# Mutational analysis of a minibinder against ribosomal protein L11 methyltransferase

The target is the 50S ribosomal protein L11 methyltransferase of Staphylococcus aureus, possibly a single domain of it.

Target sequence: MCVKAIETYVLPEHSLMDVGTGSGILSIASHLSGVKRIKALDIDEMAVSVAKENFRRNHWETLIEAVPGNLLKDETEKFDIVIANILAHIIYEMIEDAYNTLNEGGYFITSGIIKEKYEGIQSHMERVGFKI

Starting binder sequence: ERYVILVGPFDAREALEAVLRIVRLLEERFERSGASEEDARRLERLRERAIEAYERGEPTFTLSIRGPDVDLRQGINFSRYEN

The predicted pose of the binder on its target:
């Protein structure tokens, strides 16, 4: 589960990218856990707008950046953690970009992958350079 | 080296656990900030409502909580990804 993975692998000094943030719940949980740099992406501008308003109301906007974005296609910043809680076919499309967005020693945490697709996705991740 | 952690499908249970994680984190934050007894009761009601919504199979849940340094209002989708 993504929440348990955050508890296990994410440290306050890490920078975190939340791809497909939706409601922003994982970014909120990460922030409350003490993570100091969070960027939250979603292609849905309404989802981004809702997340921004929550962050502004809590004075978190300097620590949590919410922006519209198409996965990691234009991302130039490196992160220690990339989380993608989205559909498996979308995960497959972003594997190379996730690898390139991570700092050395970083973790790509992904959910939403159904059992039938694990082997193909796992093989592609390994070809790209990930350790599983 | 760069690592990947593969987790299972996101479902209502994971959504509930995310909400419950937030409640635990807010409990710690409220203790540090000297939150009132009223604030603590609001947080406990949030925990209870989230569990109840999950047990009833409600498709959405409104995470609404106010406290010393927090004012959140967020719709949470309890729906499954499954086919």
């Amino acid at each position: 589960m993504c929440v348990k993975a955050i508890e296990t692998y994410v440290l306050p000094e890490h920078s975190l990218m939340d791809v497909g943030t939706g409601s922003g719940i994982l970014s909120i949980a990460s922030h409350l856990s003490g993570v100091k740099r969070i960027k939250a992406l979603d292609i849905d501008e309404m989802a981004v707008s809702v997340a921004k308003e929550n962050f502004r109301r809590n004075h978190w906007e300097t620590l949590i950046e919410a922006v519209p974005g198409n996965l990691l296609k234009d991302e130039t910043e490196k992160f220690d953690i990339v989380i993608a809680n989205i559909l498996a076919h979308i995960i497959y499309e972003m594997i190379e970009d996730a690898y390139n967005t991570l700092n050395e020693g970083g973790y790509f945490i992904t959910s939403g992958i159904i059992k039938e697709k694990y082997e193909g996705i796992q093989s592609h991740m390994e070809r790209v350079g990930f350790k599983i | 080296e760069r690592y990947v952690i593969l987790v299972g499908p996101f479902d209502a249970r994971e959504a509930l656990e995310a909400v419950l994680r937030i409640v635990r984190l807010l409990e710690e934050r409220f203790e540090r900030s000297g939150a009132s007894e009223e604030d603590a009761r609001r947080l406990e009601r949030l925990r209870e409502r989230a569990i109840e919504a999950y047990e009833r199979g409600e498709p959405t849940f409104t995470l609404s909580i106010r406290g010393p340094d927090v004012d959140l209002r967020q719709g949470i989708n309890f729906s499954r990804y499954e086919n």

All structures and binding effects described here are computed predictions, and none is an experimental measurement.

## Step 1: L6F+V7A

The binder mutations L6F+V7A leave predicted affinity about the same, and the starting design is retained. Phe6 keeps the leucine's contacts with target Met125 and Ile132 and also reaches Ile113, Tyr118, Ile121 and Gln122. Binder Ala7 gives up target Ser111 but gains Cys2 and a backbone hydrogen bond to Met1. The wider reach of the ring brings no net benefit in this pair.

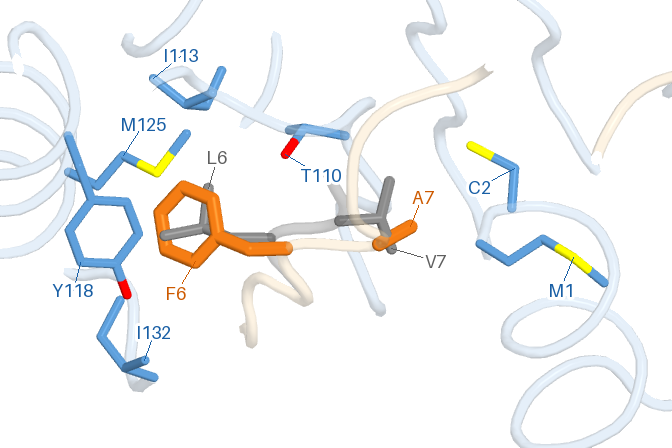
L6F+V7A near target Met1, Cys2, Tyr118 and Met125, with old side chains in gray, new ones in orange and target residues in blue. Only one of the repeated predictions is pictured each time, with dashes for its possible hydrogen bonds; a bond that most other predictions lack is treated as absent in the text.

## Step 2: L26G+R29Q+Y81W

With L26G+R29Q+Y81W, predicted affinity falls sharply, and the set is discarded. The variant cannot be placed reliably, so only the old contacts are informative. Binder Leu26 and Arg29 both rest against target Leu32, while binder Tyr81 meets target Asn85 and Leu87. Glycine removes a hydrophobic side chain and tends to destabilize helices, making L26G a plausible but unproven cause.

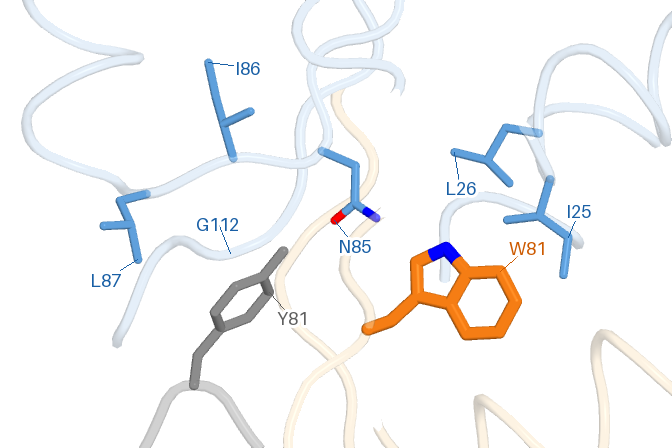
Y81W, with the variant overlaid on the earlier design's pose, near target Asn85, Ile86 and Leu87.

## Step 3: I5M+L72D+R73Q

I5M+L72D+R73Q is strongly disfavored by the calculation and is dropped. Again, no dependable binding geometry emerges. In the starting design, binder Ile5 lies against target Tyr9, Tyr107 and Ile109, binder Leu72 sits among target Ile28, Asn54 and Trp60, and the backbone of binder Arg73 bonds to target Asn54. Burying an aspartate in the largely nonpolar site of Leu72 is probably costly, although the mutations are not separated.

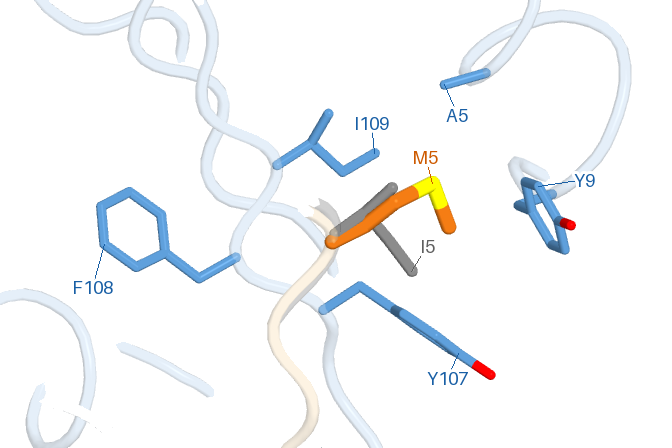
I5M beside target Tyr9, Tyr107 and Ile109.

## Step 4: V7A+G8D

V7A+G8D is predicted to be harmless but offers no gain, so the starting design stands. Binder Ala7 preserves the valine's contacts with target Met1, Thr110 and Ser111. Asp8 loses the glycine's backbone hydrogen bond to target Gly112 and only grazes the surface. New contacts from binder Ile5 to target Thr110 and from binder Pro9 to target Ile113 may compensate.

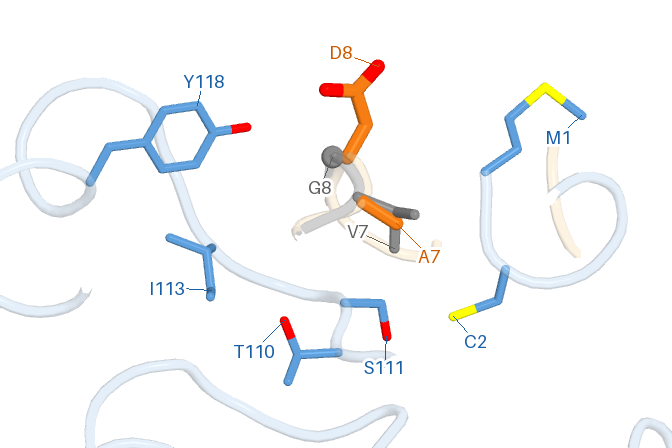
V7A+G8D near target Met1, Thr110, Ser111 and Ile113.

## Step 5: Y3H+F10Y+R21F

Y3H+F10Y+R21F comes out ahead in the prediction and becomes the best design so far. Binder Phe21 gives up the arginine's salt bridge to target Glu7, remains against Val3 and Glu7, and adds Ala29. His3 keeps its backbone pairing with target Gly106 and Phe108 and its contact with Tyr107, but leaves Gly105 and Lys131. Tyr10 only brushes target Asn85. Better nonpolar coverage of the target's helices by Phe21 is a reasonable explanation, though credit belongs to the set.

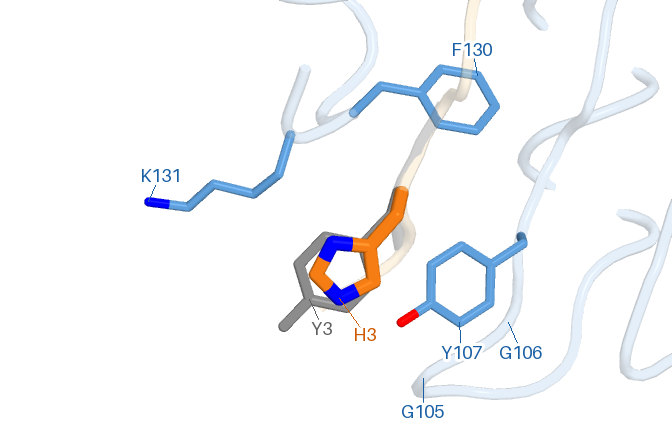
Y3H beside target Gly105, Gly106, Tyr107 and Lys131.

## Step 6: L6F+D71E

The calculation is indifferent to L6F+D71E, and the step 5 design remains. Binder Phe6 stays on target Met125 and exchanges Tyr118 for Thr110 and Ile132. Binder Glu71 still touches target Arg57 and bonds through its backbone to Asn58, but the aspartate's salt bridge to Arg57 is gone. That ion pair appears dispensable, unless the phenylalanine offsets its loss.

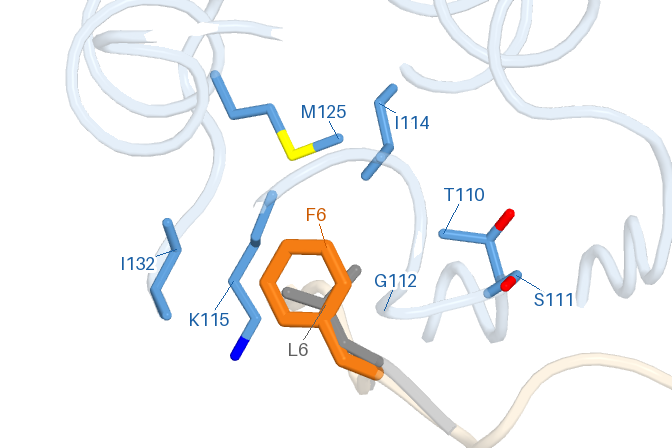
L6F near target Thr110, Met125 and Ile132.

## Step 7: E14A+I22V+S36P

Predicted affinity rises with E14A+I22V+S36P, and all three are carried forward. Binder Val22 keeps target Ile25 and Ala29 and picks up Ile28, while binder Tyr10 now reaches target Ile86 and Leu87. Ala14 loses the glutamate's contact with target Met1, and position 36 has no persistent target contact before or after. The smaller side chains may let the binder's helix settle more closely, and proline may stiffen its loop, but neither effect is isolated.

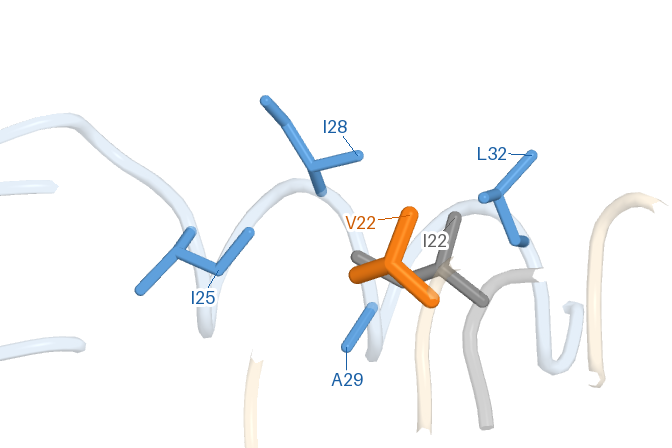
I22V facing target Ile25, Ile28, Ala29 and Leu32.

## Step 8: L25Y+D71E

L25Y+D71E comes out far behind in the prediction and is not kept. Binder Leu25 fits against target Ala29 and Leu32, whereas the tyrosine leaves Ala29 for Ser33, and binder Arg29 loses target Leu32. Glu71 again forfeits the salt bridge to target Arg57. Because D71E is tolerated in step 6, suspicion falls on the tyrosine, whose bulky ring may fit poorly between the helices.

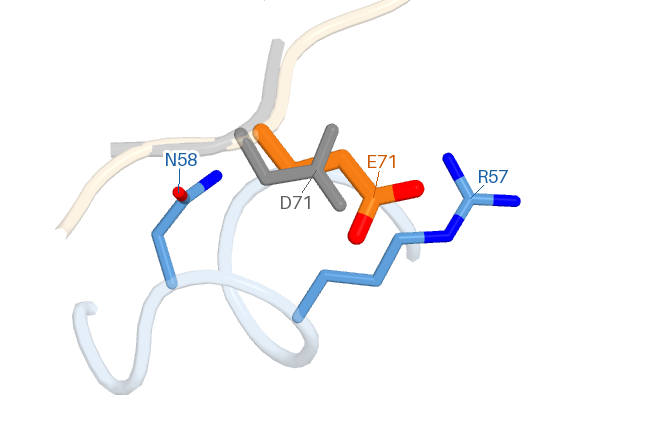
D71E beside target Arg57 and Asn58.

## Step 9: Y10F+L25F+L72G

Y10F+L25F+L72G is predicted to be very harmful, leaving the step 7 design in place. Binder Phe10 retains only target Asn85, Phe25 loses target Ala29, and Gly72 vacates the site formed by target Ile28, Asn54 and Trp60. The binder shifts, its Leu26 and Arg29 leave target Leu32, and its Asp71 loses the salt bridge. New contacts from binder Ile65 and Arg66 evidently do not make up for this. Disturbing both leucine sites is the likely problem.

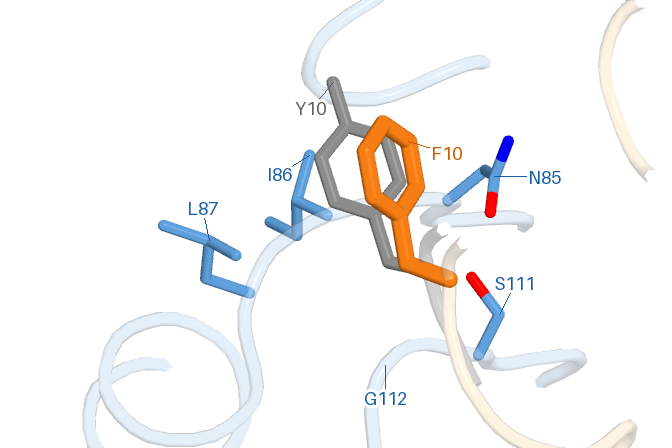
Y10F near target Asn85, Ile86 and Leu87.

## Step 10: V7A+Q74V

V7A+Q74V is favored by the calculation and gives the new best design so far. Binder Ala7 leaves target Ser111, keeps Met1, Cys2 and Thr110, and adds a backbone hydrogen bond to Met1. Val74 stays against target Ser23 but loses the glutamine's hydrogen bonds to Ser23 and Asn54. V7A brings no net gain in steps 1 and 4, which hints at a role for Val74, perhaps through valine's preference for strands. The backgrounds differ, however, and the contacts alone do not explain the improvement.

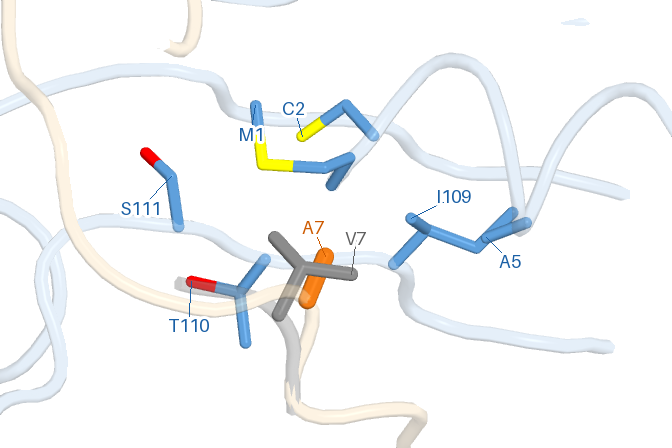
V7A near target Met1, Cys2, Thr110 and Ser111.

## Step 11: A7L+L25M+V70E

Predicted affinity falls steeply with A7L+L25M+V70E, and the set is rejected. Binder Leu7 gains target Ile109 and Ser111 but loses the backbone bond to Met1. Met25 loses target Ala29, as tyrosine and phenylalanine do. Glu70 abandons the valine's contact with target Trp60 and scarcely reaches Asn58. Binder Tyr10 also leaves target Ile86 and Leu87. Several hydrophobic contacts disappear together, so no single mutation can be blamed.

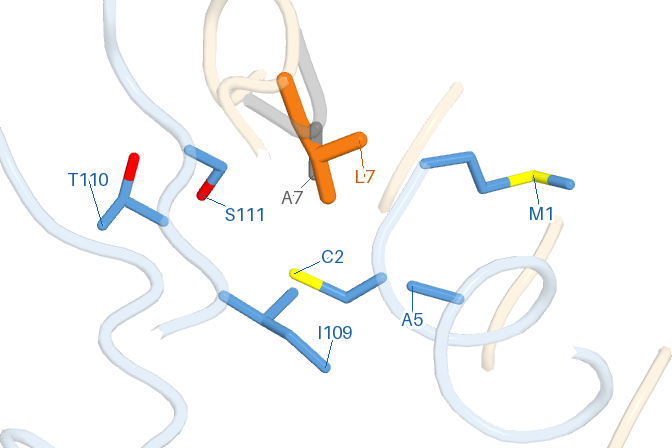
A7L near target Met1, Cys2, Ile109 and Ser111.

## Step 12: F21H+R73P+E82R

F21H+R73P+E82R is heavily disfavored in the prediction and is set aside. The more polar His21 keeps target Val3 and Glu7 but loses Ala29, the contact gained in step 5. Binder Pro73 retains the backbone bond to target Asn54 and touches Arg57, while binder Ile76 loses target Ile25. Position 82 stays clear of the target. Weaker helix packing and distortion of the binder's strand by proline are both plausible causes.

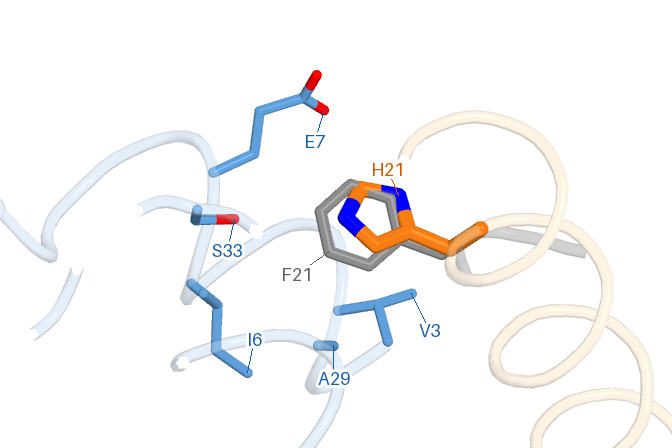
F21H beside target Val3, Glu7 and Ala29.

## Step 13: G8H+R73Y+E82Q

G8H+R73Y+E82Q comes out behind in the prediction, so the step 10 design holds. Binder His8 loses the backbone bond to target Gly112 and makes only slight contact with Met1. Tyr73 preserves the backbone bond to target Asn54, and Gln82 skims target Leu87. Since Asp8 loses the same Gly112 bond without a net penalty in step 4, the contacts do not clearly account for this decline.

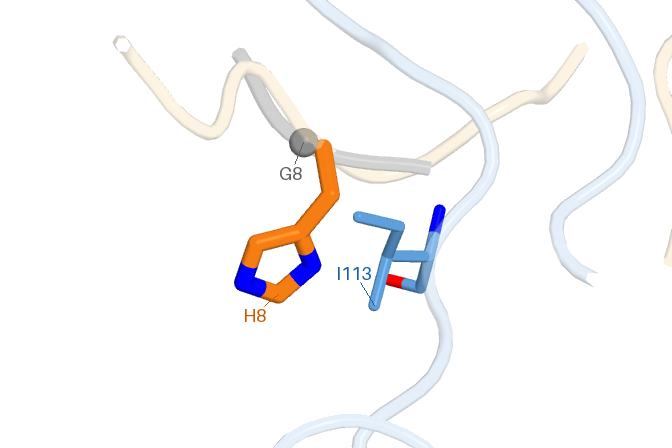
G8H near target Ile113.

## Step 14: L6F+Y10M

L6F+Y10M is neutral in the calculation and is not adopted. Binder Phe6 keeps target Met125 and trades Tyr118 for Ile132. Met10 reproduces the tyrosine's contacts with target Asn85, Ile86 and Leu87, suggesting that this site does not require a ring. None of the combinations containing L6F shows a predicted advantage over leucine.

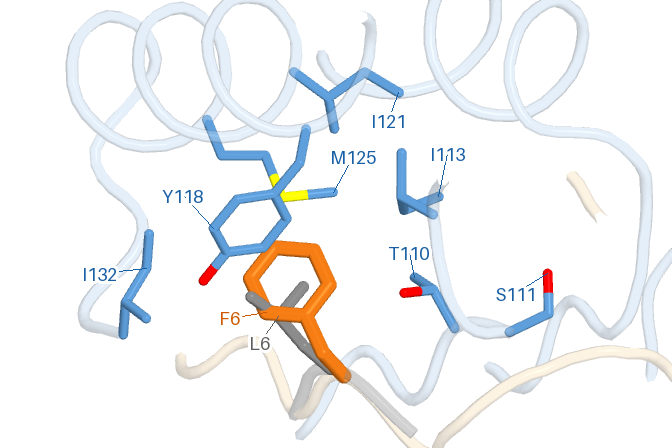
L6F near target Tyr118, Met125 and Ile132.

## Step 15: V4A+Y10R+E27R

Predicted affinity holds roughly steady with V4A+Y10R+E27R, and the best design so far is unchanged. Binder Ala4 loses target Phe108 and Ile132 but keeps Met125, Phe130 and the backbone bond to Lys131. Arg10 leaves target Leu87, retains Asn85 and Ile86, reaches Ser111 and hydrogen-bonds to the Asn85 backbone. Position 27 remains outside the interface. Either the valine's extra contacts matter little or gains elsewhere balance their loss.

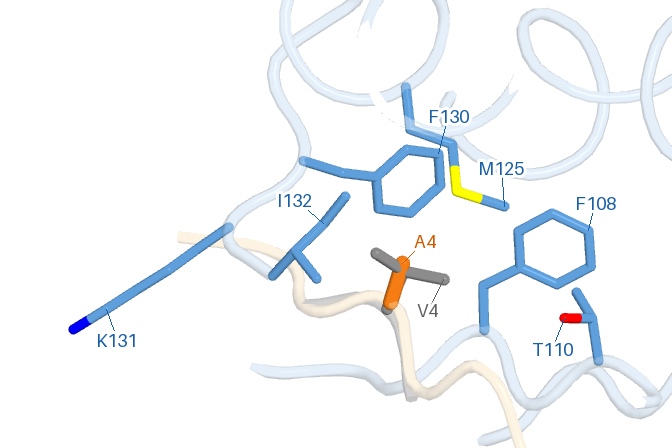
V4A among target Phe108, Met125, Phe130 and Ile132.

## Step 16: E1Y+I5N+R29D

E1Y+I5N+R29D is predicted to be harmful and is not carried forward. Binder Tyr1 keeps the earlier contacts and adds a hydrogen bond to target Lys131. Asn5 maintains the strand pairing and hydrogen-bonds to target Tyr9, but loses Tyr107 and Ile109. Binder Asp29 no longer reaches target Leu32. The new polar bonds apparently fail to repay the lost nonpolar packing.

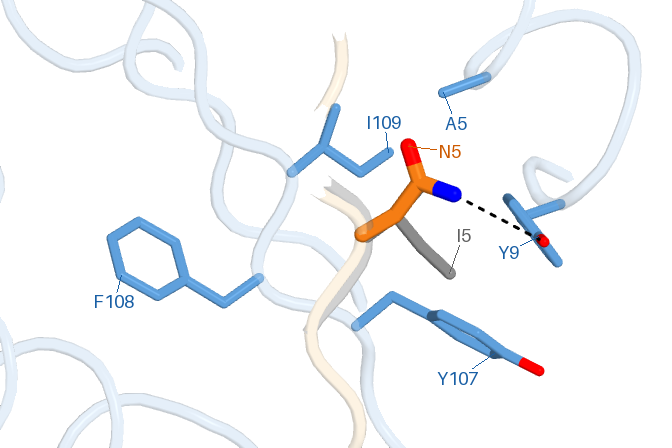
I5N beside target Tyr9, Tyr107 and Ile109.

## Final design and target preferences

The best design overall is that of step 10, carrying Y3H+V7A+F10Y+E14A+R21F+I22V+S36P+Q74V. It comes out far ahead of the starting design in the prediction, and its interface is modelled with confidence.

Final binder sequence: ERHVILAGPYDARAALEAVLFVVRLLEERFERSGAPEEDARRLERLRERAIEAYERGEPTFTLSIRGPDVDLRVGINFSRYEN

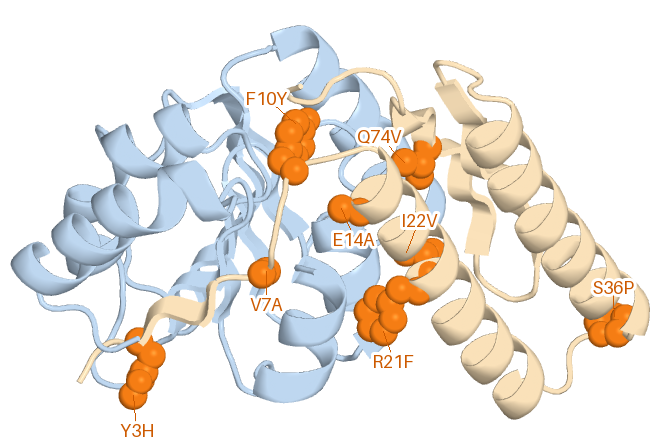
The final complex, with the target in pale blue, the binder in pale orange and side chains that differ from the start as orange spheres.

The predictions favor a binder that joins backbone pairing to well-fitted hydrophobic contacts, although every inference here rests on combined mutations. Binder residues 1 to 8 form backbone hydrogen bonds along target Gly105 to Gly112 and with Lys131. Within this stretch, the favored design has isoleucine at 5 against target Tyr107 and Ile109 and a small alanine at 7. There is more latitude at binder position 6, which accepts leucine or phenylalanine, and at position 10, which accepts tyrosine, methionine or arginine.

On the binder's helix, the predictions favor phenylalanine at 21, valine at 22 and leucines at 25 and 26, covering target Val3, Ile25, Ala29 and Leu32, with binder Arg29 also against Leu32. Every variant that replaces binder Leu25 loses its contact with target Ala29 and fares far worse. On the binder's third strand, nonpolar Val70 and Leu72 against target Trp60 are favored, and Val74 can do without the glutamine's hydrogen bonds.

The calculations argue against polar or charged replacements at binder positions 5, 21, 70 and 72, glycine at 26 or 72, proline at 73 and aromatic rings at 25. Individual salt bridges appear expendable by comparison, so preserving the nonpolar fit and strand pairing is the course the predictions support.